A minibinder on a strand-and-loop face of a phage baseplate plug protein

The surface covered here is a mostly greasy patch built from neighboring strands, the loops beside them and a short stretch of helix. Leucine, isoleucine, proline, tyrosine and phenylalanine supply most of it, with asparagine, aspartate and glutamine around them and two glycines in a loop. It belongs to the cyanophage baseplate Pam3 plug gp18 domain-containing protein from Desulfosporosinus, and the binder is a 64-residue minibinder. Structures and outcomes alike are computed: a model scores predicted interfaces, and nothing here is measured.

Target sequence: MKIIPLTSAPYQSLTTTIPVDGKNLKLKLGISYNSAANYWTMSITDPSTSNLILDNIPLLTGGYPAADLLGQFKYLGLGSATIVNVGNSVMDSPDSTNLGTDFLLAWGDTIG

Starting binder sequence: QKYKDYRLFPTRVKHDGKNKVSVQIFDKKNFFVRSIKLVELESDDFDIDEIIDEYYDEIIKILQ

Here is the predicted structure of the unmutated complex.
């Protein structure tokens, strides 16, 4: 499992390498805050080809246990990702201020 | 977008040269409920929010 180093910048992009299912995936992540609807979204791009893989994934956690954001996309081989509430927040998802602090993006081997 | 106690989030997967547009359904507590496949498009020239509006009646029929 790897914690993806996000911030609360309303538009951010990073390229990172994630160990998934015994291999290293290099992915470009786009993170955006939708201020009209008050939630974060993520896109996933192959940085070597610039080909989009997934777009508009909502960064929601729900209660315990946190939902696998990629569970319905298991066939893509991207592993599993969750939003983990590690702060004192009672919220079900990060707001515009607490992504990367109270709410962390965790990514790892495919679950299930 | 919303319907009853559901929250609807359009998501795009680009796979095999096609854009596969689905809606991710969450409940009011942000638990994932299901994914509904809406359409496959070869063109990148579309508005994902408009896709949801075009298929809204089909989505709510499934959720009933």
């Amino acid at each position: 499992m790897k914690i993806i180093p996000l911030t609360s910048a309303p538009y951010q992009s990073l390229t990172t390498t994630i160990p998934v299912d015994g291999k290293n995936l290099k992915l470009k992540l786009g993170i955006s805050y939708n201020s009209a609807a008050n939630y974060w979204t993520m896109s996933i791009t192959d940085p070597s080809t610039s080909n989009l893989i997934l777009d508009n994934i909502p960064l929601l956690t729900g209660g315990y246990p946190a939902a696998d954001l990629l569970g319905q996309f298991k066939y893509l081989g991207l592993g599993s990702a969750t939003i983990v509430n590690v702060g004192n927040s009672v919220m079900d998802s990060p707001d515009s201020t607490n992504l990367g602090t109270d709410f962390l993006l965790a990514w790892g081997d495919t679950i299930g | 977008q919303k319907y009853k106690d559901y929250r609807l989030f359009p998501t795009r997967v680009k796979h095999d040269g096609k854009n596969k547009v689905s809606v991710q359904i969450f409940d009011k507590k942000n638990f994932f409920v299901r994914s509904i496949k809406l359409v496959e498009l070869e063109s990148d020239d579309f508005d994902i929010d408009e896709i949801i509006d075009e298929y809204y009646d089909e989505i709510i029929k499934i959720l009933q």

In the starting design, the binder's second strand does much of the work. Its F9 packs on the target's Y39, P58 and L60, and its V13 on the target's L54, F73 and L76. The backbones of binder R12 and K14 hydrogen-bond with those of target D55 and I53, and R12 also forms a salt bridge with D55. Elsewhere on the binder, F26, N30, F31 and F32 cover target loops and the strand residue P58. Each design below changes one or two binder residues in the running best.

The first design is H15K+I48L. Binder H15, on the second strand, packs on the target's L76, while I48, on the helix, only grazes the target's N56. The H15K+I48L variant's predicted affinity for the target increases, and it becomes the running best. K15 has no lasting contact with the target, but L48 now packs on N56. Leucine is as greasy as isoleucine but branches differently, which may suit this spot, though the two substitutions are not separated.

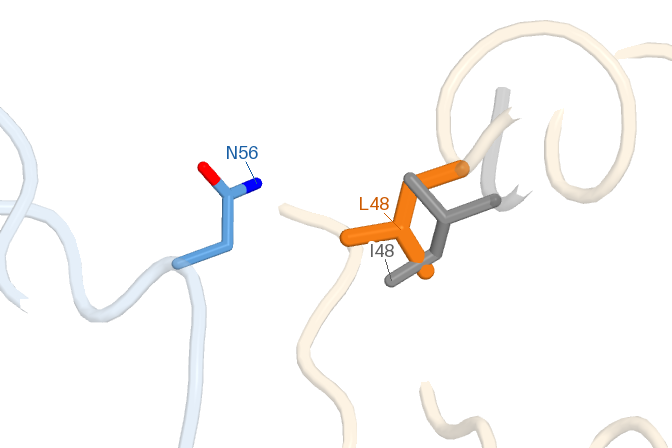
Close-up of I48L beside the target's N56, with the old side chain in gray, the new one in orange and the target in blue. Dashes in these pictures mark polar contacts in a single prediction; the discussion ignores those that don't recur across predictions.

Next comes N30T, in a binder loop. N30 packs on the target's L60, and its side chain hydrogen-bonds to the backbone of D92. When N30T is applied, contact with the target should weaken severely, so the running best stays. The model cannot place T30 reliably. Threonine is polar too, but it is shorter and lacks the amide, so it may not replace what asparagine does here.

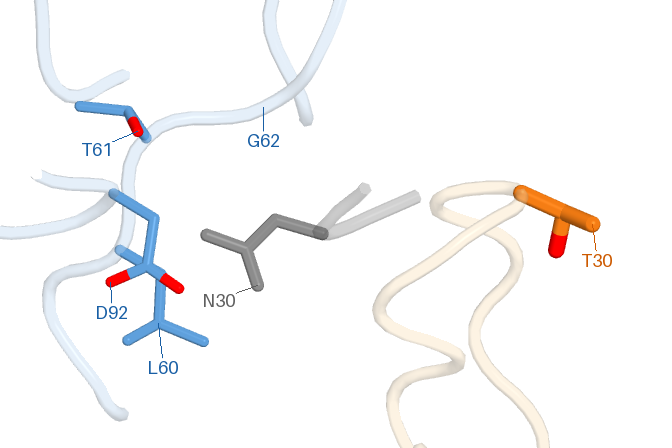
Close-up of N30T, laid onto the earlier design's pose, with the target's L60, T61, G62 and D92.

The same loop position changes again in F9M+N30M. Binder F9 packs on the target's Y39, P58 and L60; N30 has the contacts just described. Swap in F9M+N30M and the binder ends up a much weaker one, by prediction, and is not carried forward. Neither methionine gets a dependable position. At 30, methionine cannot offer the polar amide, a likely part of the loss, but the pair does not show how much each substitution costs.

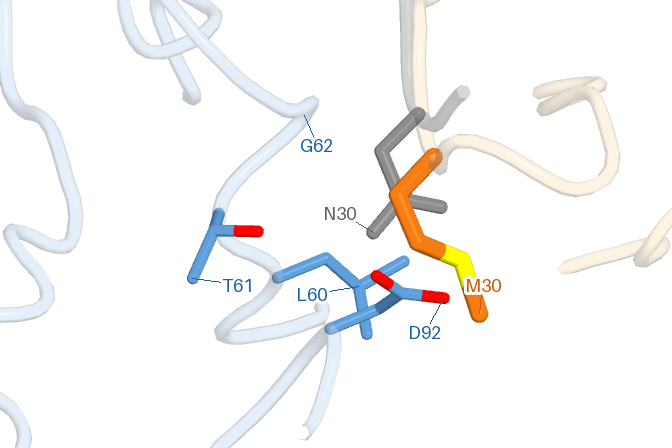
Close-up of N30M with the target's L60, T61, G62 and D92.

F26M+F32Y alters two binder aromatics: F26, on the third strand, packs on the target's L60, and F32, in the loop, packs on Q72. The F26M+F32Y variant's predicted affinity for the target decreases sharply, and the running best is kept. The model gives no trustworthy arrangement for either new residue. Methionine lacks phenylalanine's flat ring and tyrosine adds a polar hydroxyl; either change could matter, and the design cannot say which does.

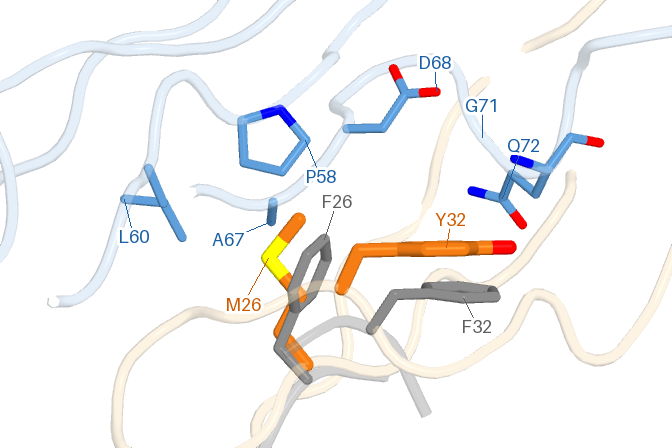
Close-up of F26M and F32Y with the target's P58, L60, A67, D68, G71 and Q72.

R12F+N30H reaches the center of the second strand. Binder R12 packs on the target's L52 and D55, pairs with D55 through the backbone and forms a salt bridge with it; N30 still touches L60 and D92. When R12F+N30H is applied, contact with the target should weaken greatly, so the running best remains. Neither new side chain can be positioned with confidence. Phenylalanine has no charge to offer D55, a plausible cost, though the histidine may add its own.

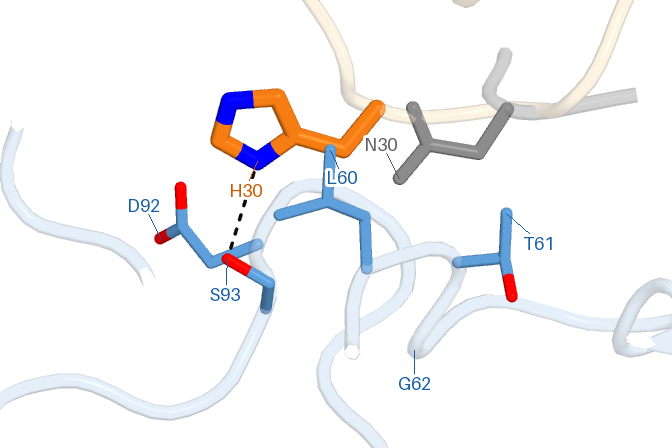
Close-up of N30H with the target's L60, T61, G62, D92 and S93.

F9V+D47H trims one side chain and changes another that has no steady target contact. Binder F9 packs on the target's Y39, P58 and L60; D47 sits in a loop. Swap in F9V+D47H and the binder ends up a far stronger one, according to the model, and it is the new running best. V9 keeps Y39 and P58 but gives up L60, while H47 still touches nothing steadily. Binder R7 now hydrogen-bonds through its side chain to the backbone of the target's A37 and packs on Y39; Q24 loses its hydrogen bond to Q72. The smaller valine may leave room for R7, though D47H came along too.

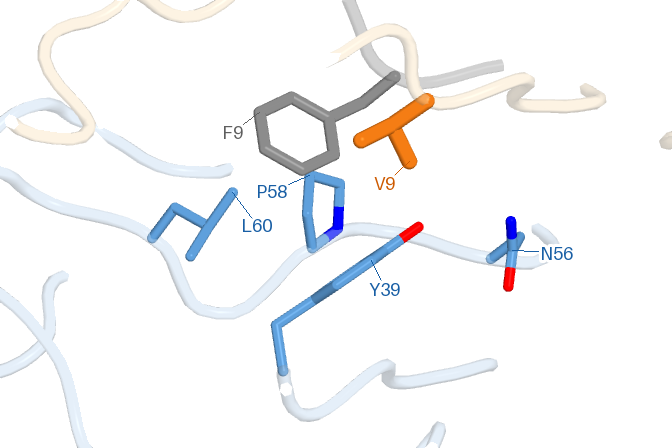
Close-up of F9V with the target's Y39, N56, P58 and L60.

L48P returns to the binder's helix, where L48 packs on the target's N56. The L48P variant's predicted affinity for the target decreases, and the running best stands. P48 has no steady contact with the target. Proline fits poorly within most helices, so a disturbed helix is one possible reason, alongside the lost packing.

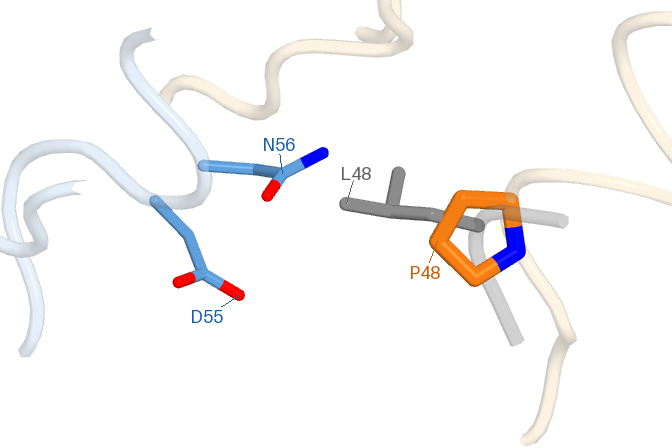
Close-up of L48P with the target's D55 and N56.

V9F+T11H puts phenylalanine back at binder position 9, where V9 packs on the target's Y39 and P58. It also replaces T11, whose side chain hydrogen-bonds to the backbone of N56 and packs on F73. When V9F+T11H is applied, contact with the target should weaken by a wide margin, and the design is set aside. Neither residue has a well-defined predicted placement. Both newcomers are larger than what they replace, so crowding is a reasonable guess, but the effects are not separated.

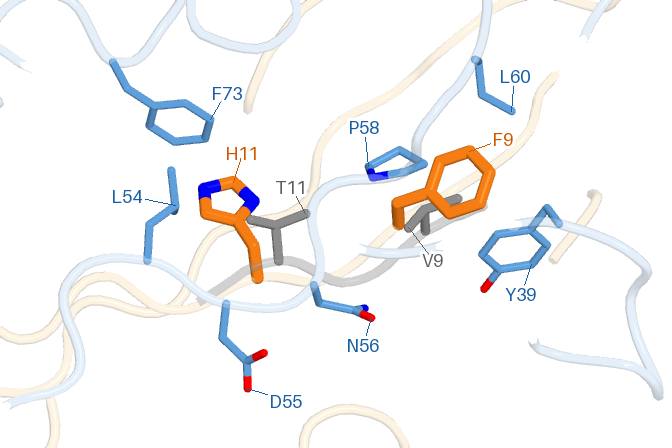
Close-up of V9F and T11H with the target's Y39, L54, D55, N56, P58, L60 and F73.

R7F+R12Y replaces two binder arginines with aromatics. R7 hydrogen-bonds to the backbone of the target's A37 and packs on Y39, while R12 packs on L52 and D55 and holds D55 by backbone pairing and a salt bridge. Swap in R7F+R12Y and the binder ends up much weaker in the prediction, leaving the running best in place. F7 packs on L60 instead, and Y12 keeps the backbone pairing and packs on D55 and N56. The salt bridge is gone, as are the binder's F32 contact with Q72 and its L48 contact with N56. Losing positive charge beside D55 probably hurts.

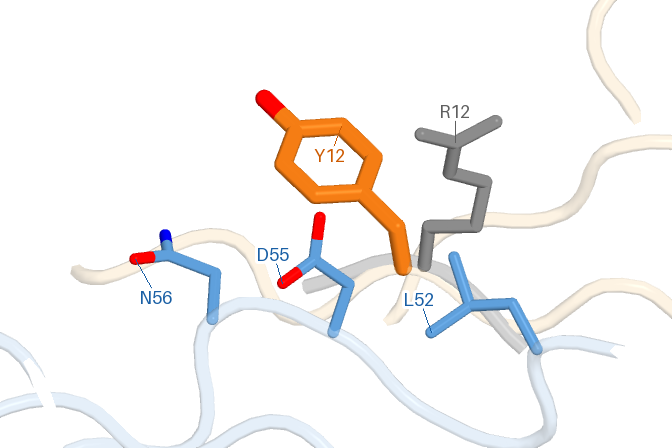
Close-up of R12Y with the target's L52, D55 and N56.

R7L+L48A shortens two binder side chains: R7, which touches the target's A37 and Y39, and L48, which packs on N56. The R7L+L48A variant's predicted affinity for the target drops steeply, and the running best is retained. L7 still packs on Y39 but cannot make the hydrogen bond to A37, and A48 is left without a steady contact. Alanine is probably too small to cover N56, though which loss weighs more is unknown.

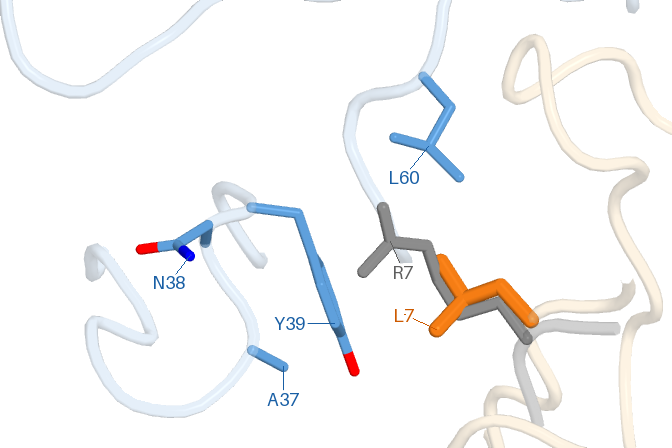
Close-up of R7L with the target's A37, N38, Y39 and L60.

R12D+K15V changes charge at two binder positions. R12 has its usual packing, backbone pairing and salt bridge with the target's D55, plus packing on L52; K15 now packs on Y75. When R12D+K15V is applied, contact with the target should weaken drastically, so nothing carries forward. The model finds no firm placement for D12 or V15. An aspartate facing the target's own D55 sets like charge against like, the likeliest trouble, though K15V may contribute.

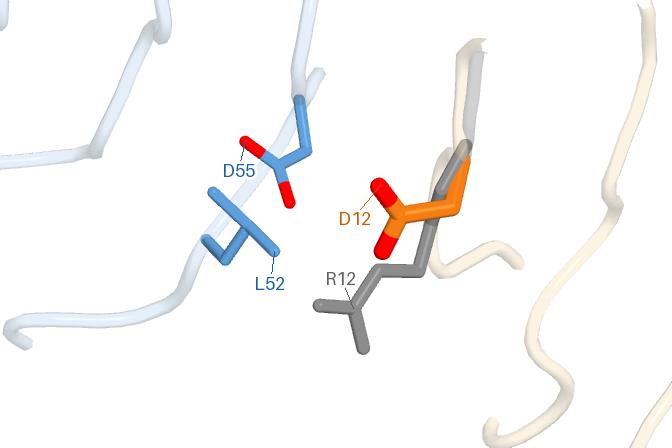
Close-up of R12D, laid onto the earlier design's pose, with the target's L52 and D55.

R12M+K14Y keeps to the same binder strand. R12 makes the contacts already described, and K14 pairs with the target's I53 through the backbone alone. Swap in R12M+K14Y and the binder ends up, in the model's estimate, far weaker; the running best does not change. Where either side chain would sit is uncertain. Methionine is long like arginine but uncharged, so it cannot replace the salt bridge to D55. What K14Y adds cannot be told.

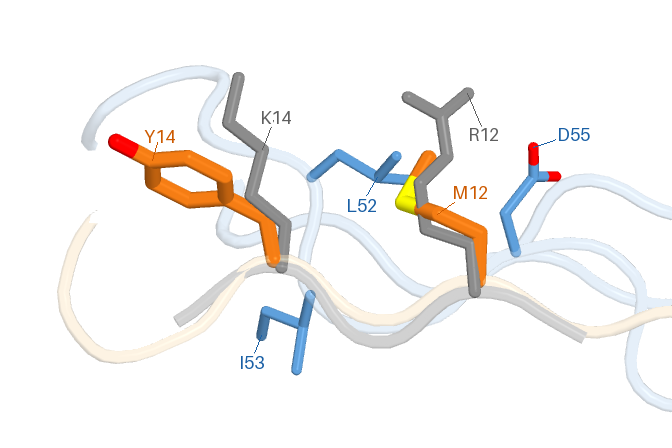
Close-up of R12M and K14Y, laid onto the earlier design's pose, with the target's L52, I53 and D55.

V9F+K29H tries phenylalanine at binder position 9 once more. V9 packs on the target's Y39 and P58, and K29, in a loop, makes only a glancing contact with D92. The V9F+K29H variant's predicted affinity for the target decreases, and the running best holds. F9 regains L60 alongside Y39 and P58, and binder Q24 regains its contacts with Q72, but R7 loses both A37 and Y39. H29 grazes G62 and D92. The larger ring may crowd out R7, which would outweigh the extra packing.

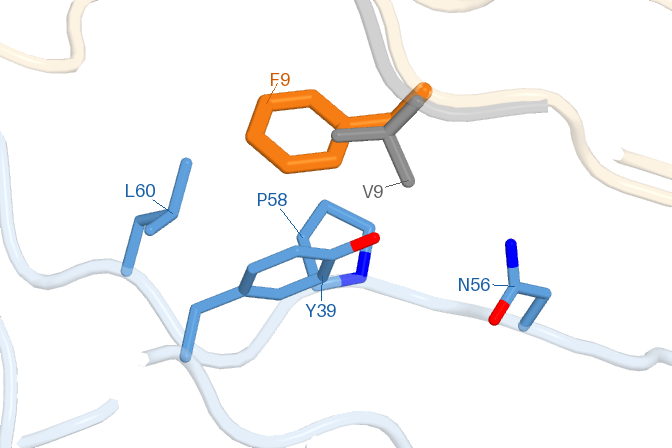
Close-up of V9F with the target's Y39, N56, P58 and L60.

D49T changes a residue on the binder's helix that has no steady contact with the target. When D49T is applied, contact with the target should persist essentially unchanged, and the running best is kept. T49 makes no steady contact either, which fits a position away from the interface.

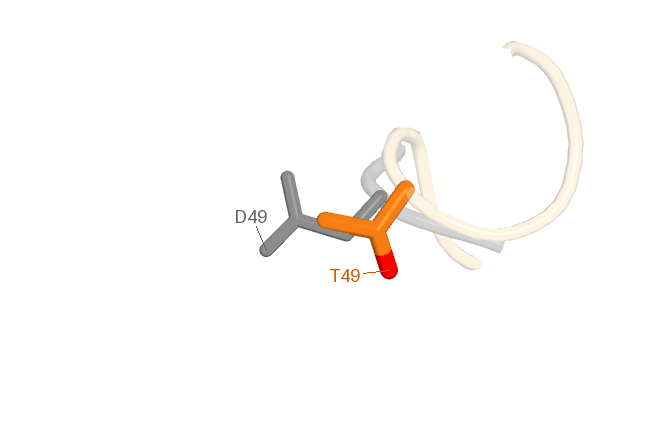
Close-up of D49T, where no target residue is close enough to be drawn.

T11R+N30W brings two larger side chains to the binder. T11 hydrogen-bonds to the backbone of the target's N56 and packs on F73; N30 packs on L60. Swap in T11R+N30W and the binder ends up a much weaker binder, as predicted, so the running best stays. Neither R11 nor W30 is placed dependably. A long, charged arginine is a doubtful neighbor for greasy F73, but the tryptophan could be equally to blame.

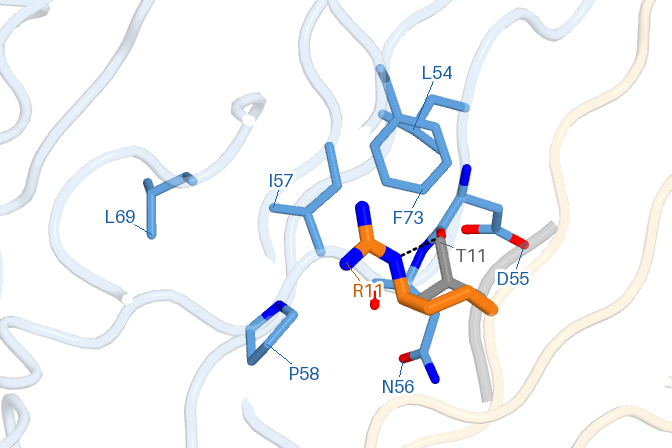
Close-up of T11R with the target's L54, D55, N56, I57, P58, L69 and F73.

T11V acts at that strand position alone, where binder T11 has the same two contacts, with N56 and F73. The T11V variant's predicted affinity for the target increases, and it is the new running best. V11 still packs on F73 but gives up the hydrogen bond to N56. Valine is close to threonine in size and greasier, so a better match to F73 may repay the lost bond.

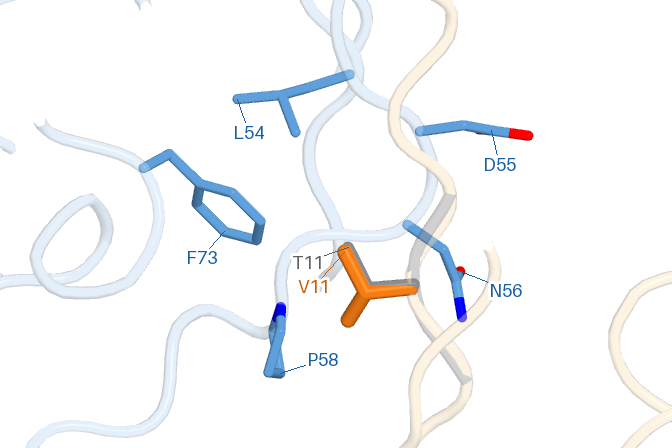
Close-up of T11V with the target's L54, D55, N56, P58 and F73.

F26Q+K29E makes two changes near the binder's loop. F26 packs on the target's P58 and L60, and K29 lightly touches G62 and D92. When F26Q+K29E is applied, contact with the target should weaken heavily, and the running best is unchanged. Neither new residue settles into a reliable position. Polar glutamine is a poor substitute for a ring against proline and leucine, though a glutamate near the target's D92 may also hurt.

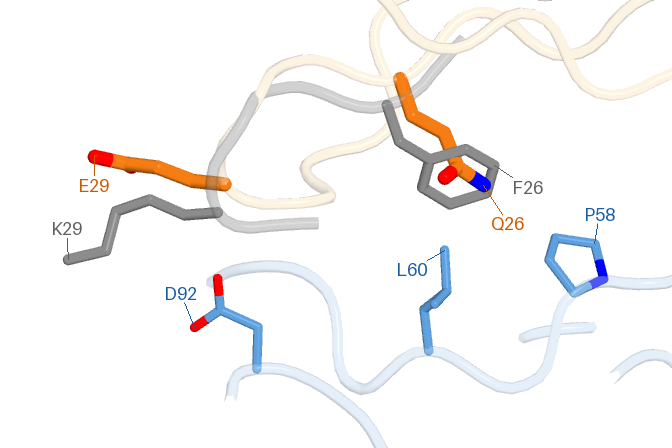
Close-up of F26Q and K29E with the target's P58, L60 and D92.

P10N+F32L pairs a strand residue with a loop residue. Binder P10 hydrogen-bonds through its backbone to the target's N56, and F32 packs on Q72. Swap in P10N+F32L and the binder ends up far weaker, the model predicts, so the running best is not replaced. N10 keeps the backbone hydrogen bond, but L32 has no steady contact. Leucine is smaller than phenylalanine and may not cover Q72, although the loss of proline could matter as well.

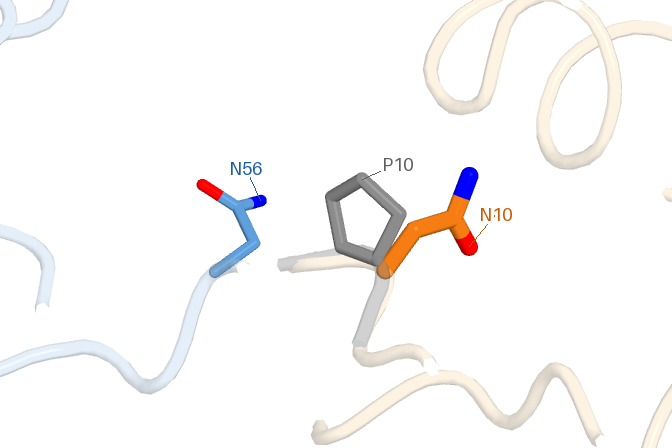
Close-up of P10N with the target's N56.

The overall best is therefore the T11V design, which carries H15K, I48L, F9V, D47H and T11V together and is predicted to bind far more strongly than the start.

Final binder sequence: QKYKDYRLVPVRVKKDGKNKVSVQIFDKKNFFVRSIKLVELESDDFHLDEIIDEYYDEIIKILQ

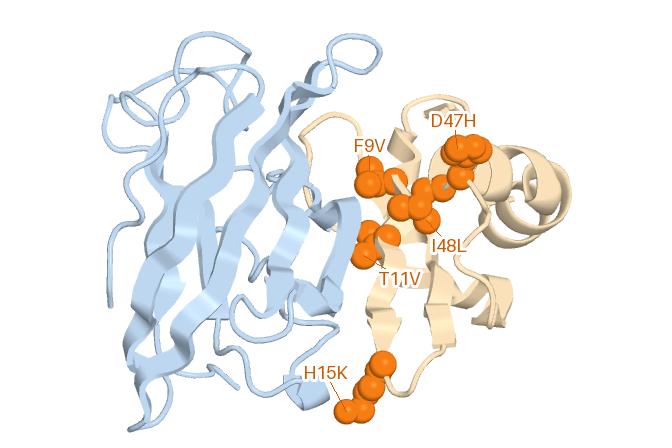
The whole final complex, with the target in pale blue, the binder in pale orange and the side chains that differ from the start as orange spheres.

What does this target want from a binder? The predictions favor a strand that pairs with the target's own backbone at I53 and D55 and carries small, greasy side chains. At binder position 9, valine is favored: both returns to phenylalanine fare worse, though each came with a second change. At 11, valine beats threonine in a clean comparison, while histidine and arginine appear only in failing pairs. V13, never changed, packs on L54, F73 and L76 throughout.

Position 12 calls for arginine, whose positive charge answers D55. Phenylalanine, tyrosine, aspartate and methionine all accompany large predicted losses, always with a partner substitution. R7 also looks worth keeping for its reach to A37 and Y39, on similarly paired evidence.

In the loop, keep N30: threonine alone costs a great deal, and methionine, histidine and tryptophan do no better in pairs. Phenylalanine at 26 and 32 seems wise, against P58 and L60 and against Q72, though no single change tests either one. On the helix, leucine at 48 covers N56; proline alone is worse there, and alanine appears only in a losing pair. Position 49 tolerates threonine, so it offers freedom rather than gain. Above all, the predictions advise against removing the charge that faces D55, crowding position 9, or trading the loop's asparagine away.